# Reshaping an antibody's grip on a helix-turn-helix regulator

The target is a helix-turn-helix transcriptional regulator from Alphaproteobacteria.

Target sequence: MSLLASQCRAARALLAWSQDDLVGASKVTKSTIANFEAGKRNPYERTLDDLRAAFEAAGVEFIGAGTASPEGGAGVRLKGGA

Starting antibody Fv, with heavy chain (HC) and light chain (LC) each numbered sequentially: VH: QVQLQESGPGLVKPSETLSLTCTVSGGSISDGVYFWGWIRQPPGKGLEWIGSILARRRKFYNPSLKSRVTISVDTSKNQFSLKMNSMTAADTAVYYCARTEIVKRLSGGGYYGLAIDYWGQGTLVTVSS VL: QSALTQPPSVSGAPGQRVAISCTGSSAYIGSRNSVHWYQQLPRTAPKLLIYGSDERPSGVPDRFSGSQSGTSASLVITGLQPEDEADYFCQSYVTSSQQTVFGTGTKVTVL

In silico complex, binder last:
């Protein structure tokens, strides 16, 4: 399951994490995160997995388009999917 | 160089509330990537995780204790606290505060664990009438 | 009952090798979980001994090593020394339920 730049920004906001906090948690470089979130570069799948796993370790749940989250906390998502 | 120190009463009466505080030095409790948490150990027995807080807002609790536990943070004092209601003799234990770091598994692709990298010295809490 | 099982005790003479197992279901030890180990010397707080299944923090001697395979992890102490006499606990984190889980603990006795 890939991670979108918008999901990365939203997950950081849910945790009140800076990009530097995400560097610390994921061990992905600041430049990679910044370029990914700005839409300038799409990292390799392994790097996206590292980012997603760090967020999941911190308690963030990523929801696939069109699926329910019956035990999830408060959140927001776009209508009609990604 | 990070140091954690528990403080609070060593004796609690049955049915009352335990209140413990952990003071952090050599680091900031506002650092958003660390979990700050509590573990207990009954005398001569194993370790039991009580709960943790991440980024001063995300709280995680052991399901068996969740109904009577609250963890909170005071950033102005660089402290975090444990309250545990309805104490019984079974709650007699050494209580440790702890810092937990998200660590990457060396052999795994994109997978992480949580390791406790600093422990307080522990404080014995006895529940007795 | 604990989700992570360890032998209650192991023993060895100075200089020998001892191994401590930590076993659980795939929810607790598997391809998506790392195992950490803590040493608890008598009357002291635990300290981190191995993290990420096989990494040593600074200051931990290389005679301590960890590994993970399948639903099992192992802590090995080679060149056993009298100061290694302690309790040892494994620990994992279950991401799906956000729970920290400790093993049952193993007392190492140096003969």
């Amino acid at each position: 399951m890939s991670l979108l730049a918008s999901q990365c920004r939203a997950a950081r906001a849910l945790l009140a994490w800076s990009q530097d906090d995400l560097v610390g948690a994921s061990k992905v470089t600041k430049s990679t995160i910044a370029n990914f979130e700005a839409g300038k570069r799409n990292p390799y799948e392994r790097t996206l997995d590292d980012l997603r796993a760090a967020f999941e370790a911190a308690g963030v749940e990523f929801i696939g388009a069109g699926t329910a989250s019956p035990e999830g906390g408060a959140g927001v998502r776009l209508k009609g999917g990604a | 160089q990070v140091q954690l120190q528990e403080s609070g009463p060593g004796l609690v009466k049955p049915s009352e509330t335990l209140s413990l505080t952990c003071t952090v030095s050599g680091g900031s409790i506002s650092d958003g990537v660390y979990f700050w948490g509590w573990i207990r150990q009954p005398p001569g027995k194993g370790l039991e995780w009580i709960g943790s807080i991440l980024a001063r807002r995300r709280k995680f609790y052991n399901p068996s204790l969740k109904s009577r536990v609250t963890i909170s943070v005071d950033t102005s004092k660089n402290q975090f606290s444990l309250k545990m209601n309805s104490m019984t003799a079974a709650d007699t234990a050494v209580y440790y505060c702890a810092r937990t770091e998200i660590v990457k598994r060396l052999s795994g692709g994109g997978y992480y664990g949580l390791a406790i990298d600093y422990w307080g010295q522990g404080t014995l809490v006895t529940v007795s009438s | 009952q604990s989700a992570l099982t360890q032998p209650p005790s192991v023993s060895g003479a100075p200089g020998q090798r001892v191994a401590i197992s930590c076993t659980g279901s795939s929810a607790y030890i598997g391809s998506r979980n790392s195992v950490h180990w803590y040493q608890q010397l008598p009357r002291t707080a635990p300290k981190l001994l191995i993290y990420g299944s096989d990494e040593r923090p600074s200051g931990v001697p290389d005679r301590f090593s960890g590994s993970q395979s399948g639903t099992s992890a192992s802590l090995v102490i080679t060149g056993l020394q009298p100061e290694d006499e302690a309790d040892y606990f494994c620990q994992s984190y279950v991401t799906s339920s956000q729970q920290t889980v400790f093993g049952t603990g193993t007392k190492v006795t140096v003969l």

All structures and outcomes here are computed predictions, not laboratory measurements.

## Design 1: HC Val33 and LC Gln98

If we introduce isoleucine in place of HC Val33 and asparagine in place of LC Gln98, the model predicts tighter binding. In CDR-H1, valine rests against target Asp21, while the longer isoleucine also reaches Trp17 and Gly24. In CDR-L3, glutamine grazes target Gly59, and asparagine also brushes Glu56, Ala57 and Lys79. Fuller nonpolar packing is a plausible cause, but neither swap is tested alone. Both carry forward in the best design so far.

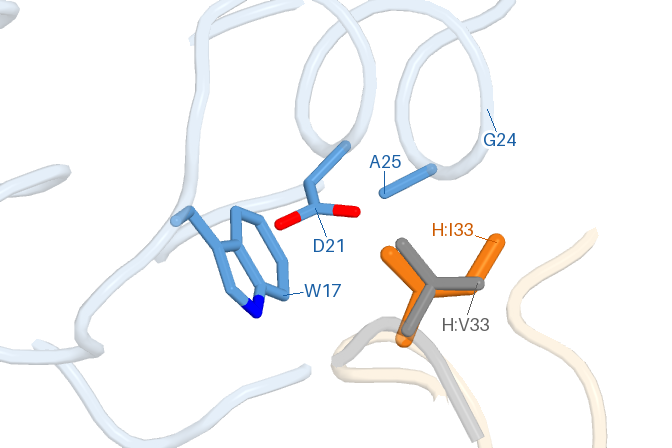
Isoleucine in place of HC Val33 with target Trp17, Asp21, Gly24 and Ala25, showing the old side chain in gray, the new in orange and the target in blue. In every panel, a dashed line is a polar contact in that particular model; the description keeps to bonds found in a majority of the models.

## Design 2: HC Arg58

Relative to the best design so far, leucine in place of HC Arg58 seems to leave predicted complex formation unaffected. This CDR-H2 arginine hydrogen-bonds to the backbone of target Lys79, whereas leucine lies against Gly59. Other contacts shift around target Ala54, Ala57 and Ala58, so new packing may offset the lost bond. Arginine stays.

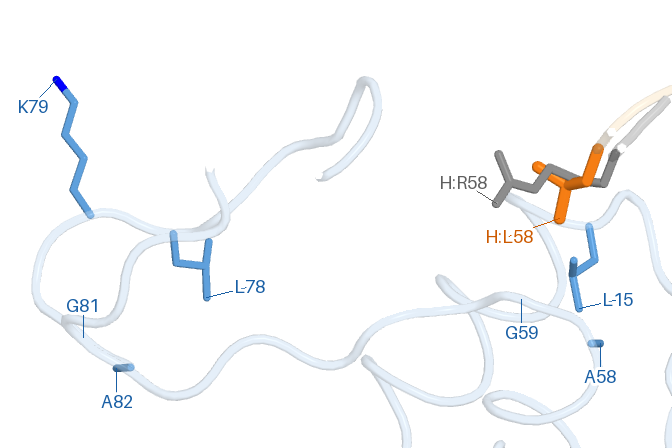
Leucine in place of HC Arg58, with target Ala58, Gly59, Leu78 and Lys79.

## Design 3: HC Gly32

Introduced into the best design so far, glutamate in place of HC Gly32 produces no net change in computed binding. The CDR-H1 backbone keeps its hydrogen bond to target Trp17, and the new side chain meets Asp21. Pairing two acids may cancel any benefit of that contact. Glycine stays.

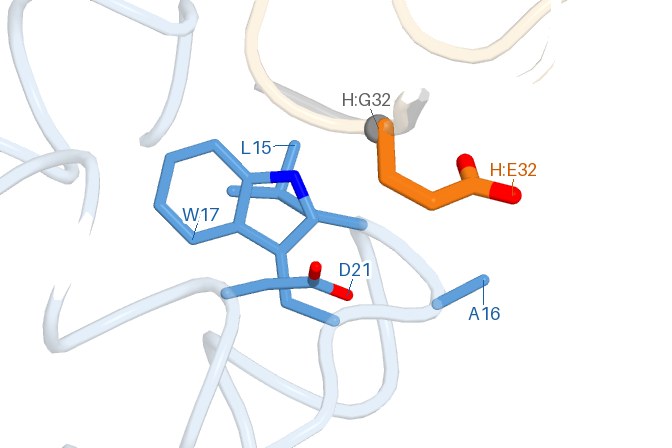
Glutamate in place of HC Gly32, with target Trp17 and Asp21.

## Design 4: HC Gly109

If asparagine in place of HC Gly109 is tested, it should come out level with the best design so far. This CDR-H3 glycine only skims target Arg46, and asparagine finds no lasting partner, so there is apparently little to lose. The swap is not kept.

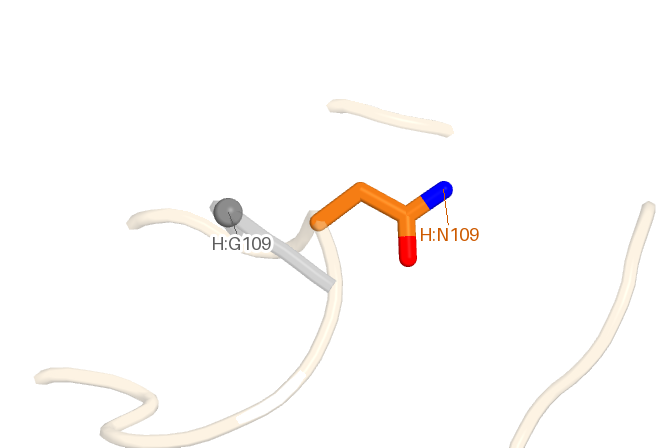
Asparagine in place of HC Gly109, with the old binder overlaid on the new pose and no target residue near enough to draw.

## Design 5: HC Ile102 and LC Asn98

The variant with aspartate in place of HC Ile102 and isoleucine in place of LC Asn98 is predicted to be far less able to bind the target. Ile102, in CDR-H3, packs against target Trp17 and Ala57, while Asn98 makes only glancing contacts. The variant cannot be placed reliably on the target. Burying a charge against a nonpolar surface is the likelier problem, although the LC swap may contribute. Both are dropped.

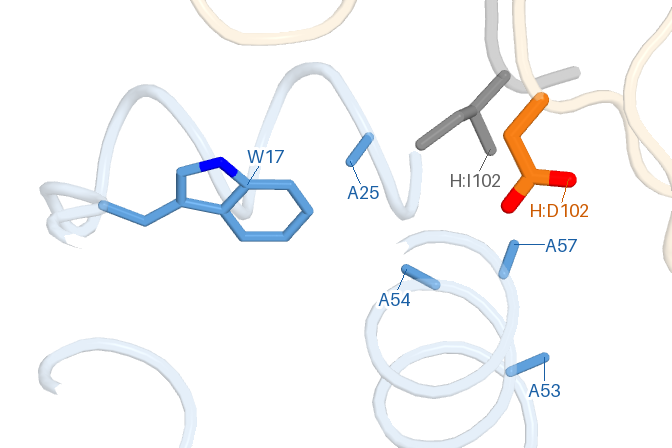
Aspartate in place of HC Ile102, with target Trp17, Ala25, Ala54 and Ala57.

## Design 6: HC Leu114

Glutamine in place of HC Leu114, compared with the best design so far, is predicted to reduce affinity. This CDR-H3 leucine lightly touches target Ala57, and glutamine hydrogen-bonds to that residue's backbone. HC Ile102 gains contact with target Ala58, but LC Thr95 leaves target Glu56. An extra hydrogen bond need not help: leucine's shape may support the surrounding loops better. It stays.

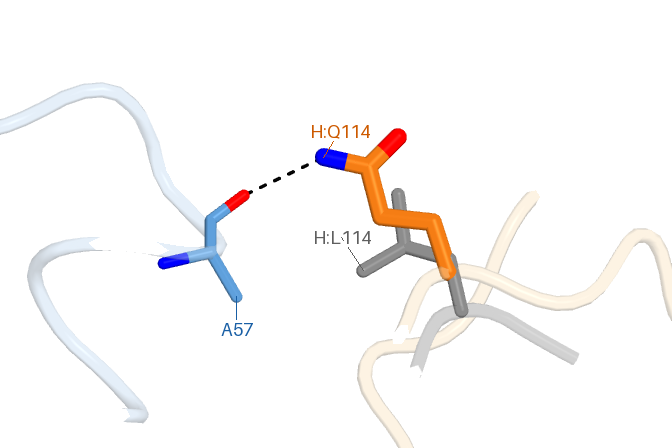
Glutamine in place of HC Leu114, with target Ala57.

## Design 7: LC Thr95

If we introduce asparagine in place of LC Thr95, we can expect steady binding. This CDR-L3 threonine leans on target Glu56 and bonds through its backbone to Lys79. Asparagine gives up the packing but keeps the bond, suggesting that the side chain matters little. Threonine remains.

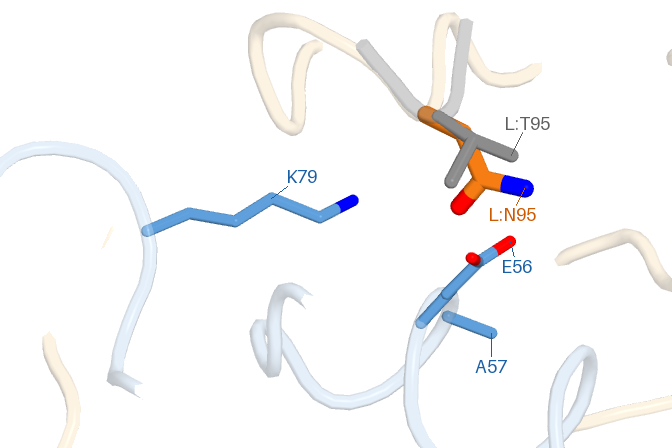
Asparagine in place of LC Thr95, with target Glu56, Ala57 and Lys79.

## Design 8: HC Ile33 and HC Arg58

Relative to the best design so far, glutamate in place of HC Ile33 with leucine in place of HC Arg58 seems to disfavor complex formation in the model. Isoleucine covers target Trp17, Asp21 and Gly24, and arginine bonds to Lys79, but the variant has no dependable pose. Because Leu58 alone is neutral in design 2, suspicion falls on Glu33, which replaces a nonpolar group with a negative charge beside target Asp21. Neither swap is kept.

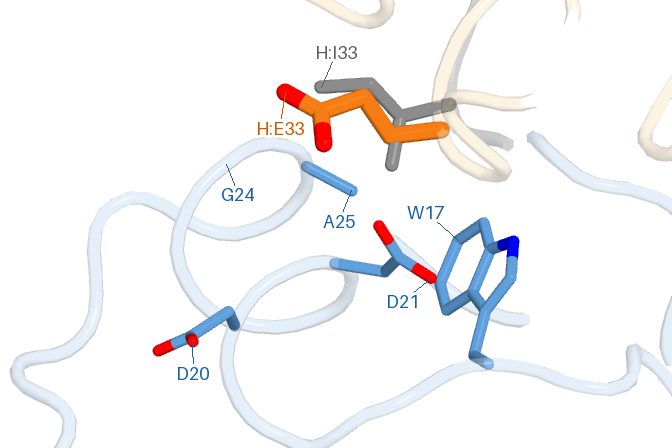
Glutamate in place of HC Ile33, with target Trp17, Asp20, Asp21 and Gly24.

## Design 9: HC Leu106 and HC Leu114

Introduced into the best design so far, valine in place of HC Leu106 with phenylalanine in place of HC Leu114 produces a large loss in predicted binding. These CDR-H3 leucines only graze target Arg46 and Ala57, respectively, and the variant's position is uncertain. Such light contacts do not explain the loss, though a change in loop shape might. Both leucines stay.

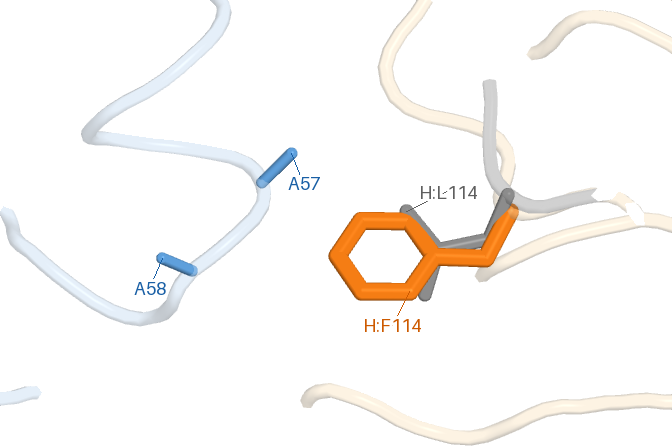
Phenylalanine in place of HC Leu114, with target Ala57 and Ala58.

## Design 10: HC Phe60 and LC Tyr93

If aspartate in place of HC Phe60 and phenylalanine in place of LC Tyr93 are tested together, they should come out behind the best design so far. Phe60, in CDR-H2, lies against target Gly59. Tyr93, in CDR-L3, packs against target Ala57 and hydrogen-bonds to its backbone, presumably through the hydroxyl that phenylalanine lacks. Neither replacement holds a contact, and LC Thr95 slips off target Glu56. New contacts with target Ala58 apparently fail to compensate. Either swap could be responsible, and both are dropped.

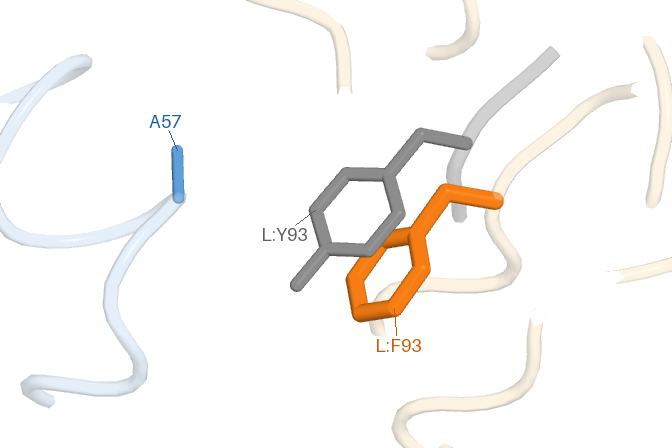
Phenylalanine in place of LC Tyr93, with target Ala57.

## Design 11: HC Phe35

The variant with glutamate in place of HC Phe35 is expected to be much less able to bind the target. This CDR-H1 ring just brushes target Ala57 and Ala58, yet with glutamate no convincing pose emerges. The ring may brace the binding loops, and the alanines offer a charge no partner. Phenylalanine stays.

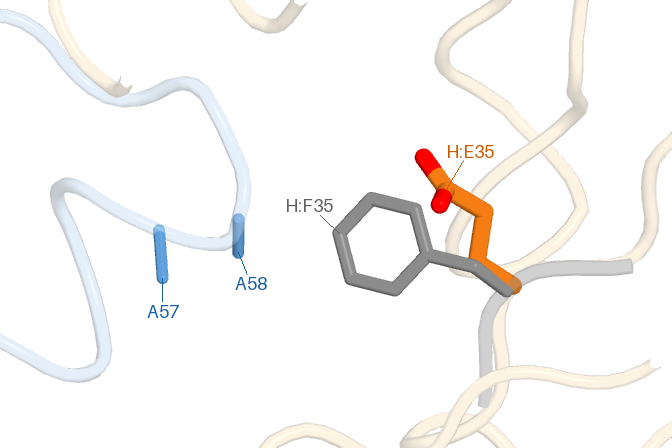
Glutamate in place of HC Phe35, with target Ala57 and Ala58.

## Design 12: HC Arg57

Valine in place of HC Arg57, compared with the best design so far, is predicted to preserve affinity. This CDR-H2 arginine skims target Leu15 and Ala16, while valine settles against Leu15. Neither the charge nor the new packing appears decisive, and arginine remains.

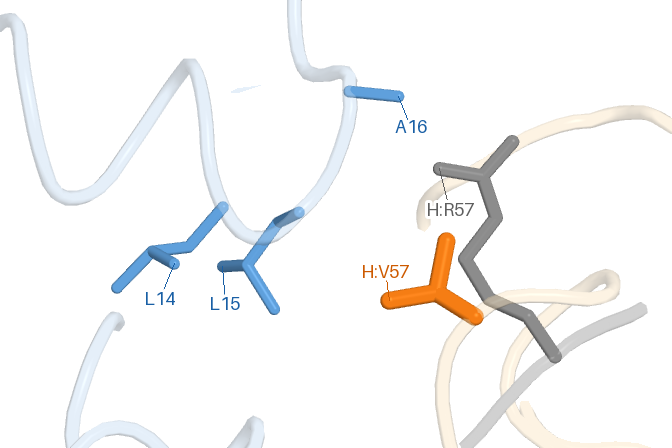
Valine in place of HC Arg57, with target Leu14, Leu15 and Ala16.

## Design 13: HC Tyr112

If we introduce methionine in place of HC Tyr112, the prediction is tighter binding. This CDR-H3 tyrosine rests on target Ala53 and Ala57. Methionine keeps Ala53, gives up Ala57, and reaches Ser26, Asp50 and Ala54. Its flexible, nonpolar chain probably follows this alanine-rich helical surface more closely than a rigid ring can. Met112 joins the best design so far.

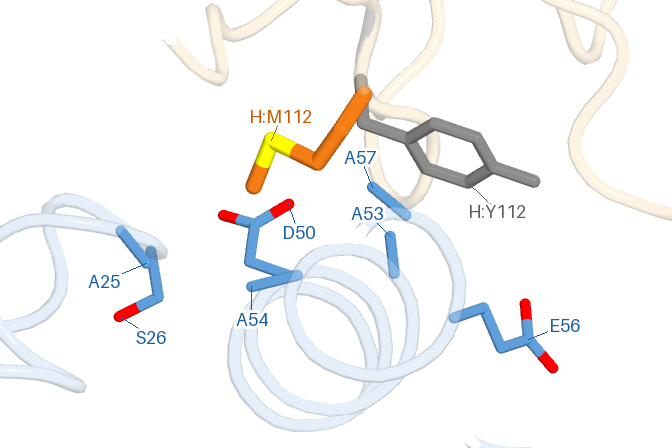
Methionine in place of HC Tyr112, with target Ser26, Asp50, Ala53, Ala54 and Ala57.

## Design 14: HC Lys59

Relative to the best design so far, threonine in place of HC Lys59 seems to leave modelled complex formation unaffected. Neither residue consistently reaches the target from this CDR-H2 position, which probably explains the tolerance. Lysine stays.

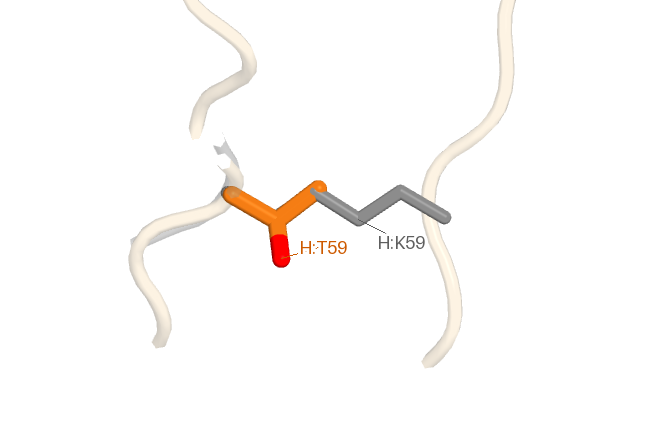
Threonine in place of HC Lys59, with no target residue near enough to draw.

## Design 15: HC Arg57

Introduced into the best design so far, histidine in place of HC Arg57 produces no net change in predicted binding. Arginine now only grazes target Ala16, and histidine makes no stable contact, while HC Lys104 gains packing against target Asp50. As with valine, position 57 looks peripheral. The swap is set aside.

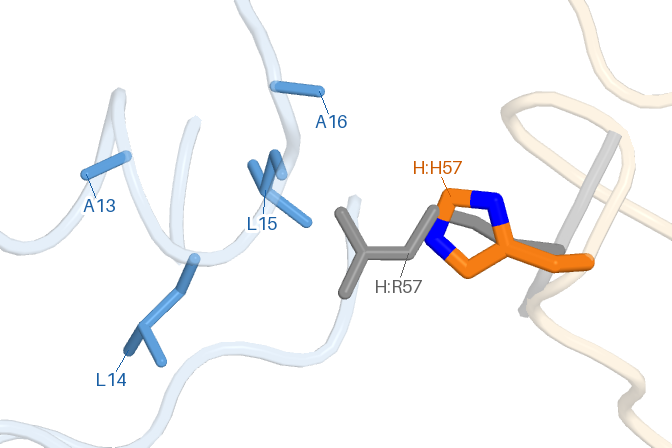
Histidine in place of HC Arg57, with target Leu14, Leu15 and Ala16.

## Design 16: HC Gly109 and HC Leu114

If alanine in place of HC Gly109 and phenylalanine in place of HC Leu114 are tested together, they should come out far behind the best design so far. Alanine loses glycine's faint contact with target Asp50, and phenylalanine packs against Ala57 more fully than leucine does. These contacts do not account for the drop. Phe114 is the likelier cause, since it also appears in design 9 and position 109 accepts asparagine, but it is never tested alone. Both swaps are dropped.

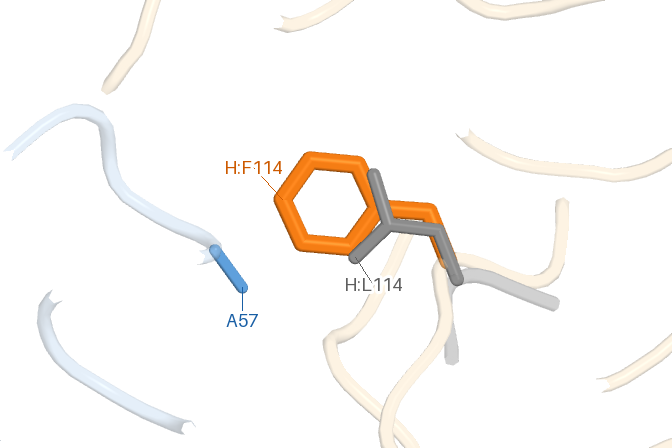
Phenylalanine in place of HC Leu114, with target Ala57.

## Design 17: HC Ala55

The variant with asparagine in place of HC Ala55 is predicted to be better able to bind the target. This CDR-H2 alanine has no regular partner, whereas asparagine hydrogen-bonds to the backbone of target Leu15 and Ala16. A short amide seems well suited to backbone groups left available where a helix gives way to a loop. Asn55 joins the best design so far.

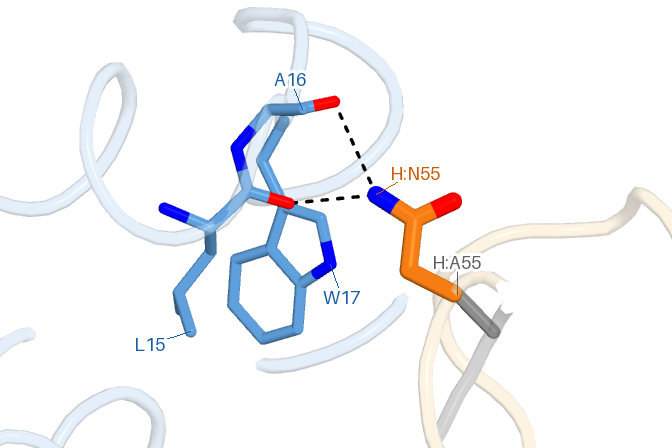
Asparagine in place of HC Ala55, with target Leu15, Ala16 and Trp17.

## Design 18: HC Gly32

Valine in place of HC Gly32, compared with the best design so far, is predicted to reduce affinity. It keeps the backbone bond to target Trp17 and adds packing against Trp17 and Asp21. However, HC Asn55 loses its bond to target Ala16, and HC Arg58 its bond to target Lys79, even as HC Asp31 escapes the like charge of target Asp21. Glutamate is tolerated here before Asn55 is present, so valine's branching near the backbone, or the changed surroundings, may matter more than size. Glycine stays.

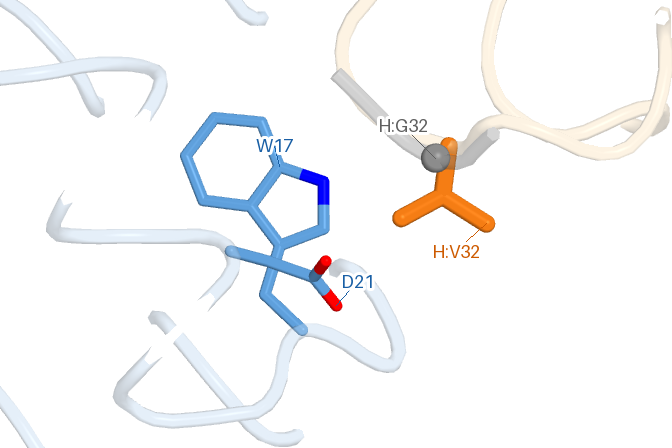
Valine in place of HC Gly32, with target Trp17 and Asp21.

## What the predictions favor for this target

The best overall is design 17, which carries HC Ile33, Asn55 and Met112 with LC Asn98. It is predicted to bind far better than the starting antibody, although its modelled interface is only moderately certain.

Final sequence: VH: QVQLQESGPGLVKPSETLSLTCTVSGGSISDGIYFWGWIRQPPGKGLEWIGSILNRRRKFYNPSLKSRVTISVDTSKNQFSLKMNSMTAADTAVYYCARTEIVKRLSGGGYMGLAIDYWGQGTLVTVSS VL: QSALTQPPSVSGAPGQRVAISCTGSSAYIGSRNSVHWYQQLPRTAPKLLIYGSDERPSGVPDRFSGSQSGTSASLVITGLQPEDEADYFCQSYVTSSNQTVFGTGTKVTVL

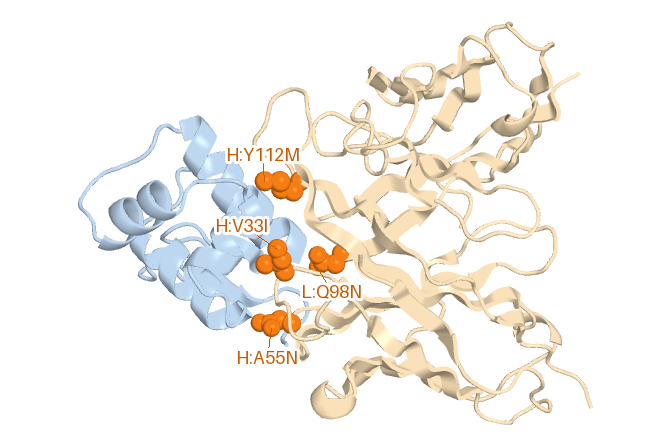
The whole final complex, with the target in pale blue, the binder in pale orange and side chains that differ from the start as orange spheres.

The predictions favor well-fitted nonpolar side chains at the center: HC Ile33 and Ile102 around target Trp17, and flexible HC Met112 against target Ala53 and Ala54. HC Leu54 and Phe60 extend this cover to target Ala58 and Gly59.

Polar groups serve well when they meet a specific partner. HC Asn55 bonds to the backbone of target Leu15 and Ala16, LC Tyr93 to that of Ala57, and the backbone of HC Gly32 to Trp17. HC Glu101 and Lys104 form salt bridges with target Lys27 and Asp50, though their contribution is untested. HC positions 57, 58 and 59 and LC position 95 tolerate the swaps tried singly.

The predictions discourage an acid at HC 35 and, on evidence from paired swaps, at HC 33, 60 and 102. They also disfavor valine at HC 32, and glutamine or probably phenylalanine at HC 114. Even with only light target contact, HC Phe35 and Leu114 appear worth preserving.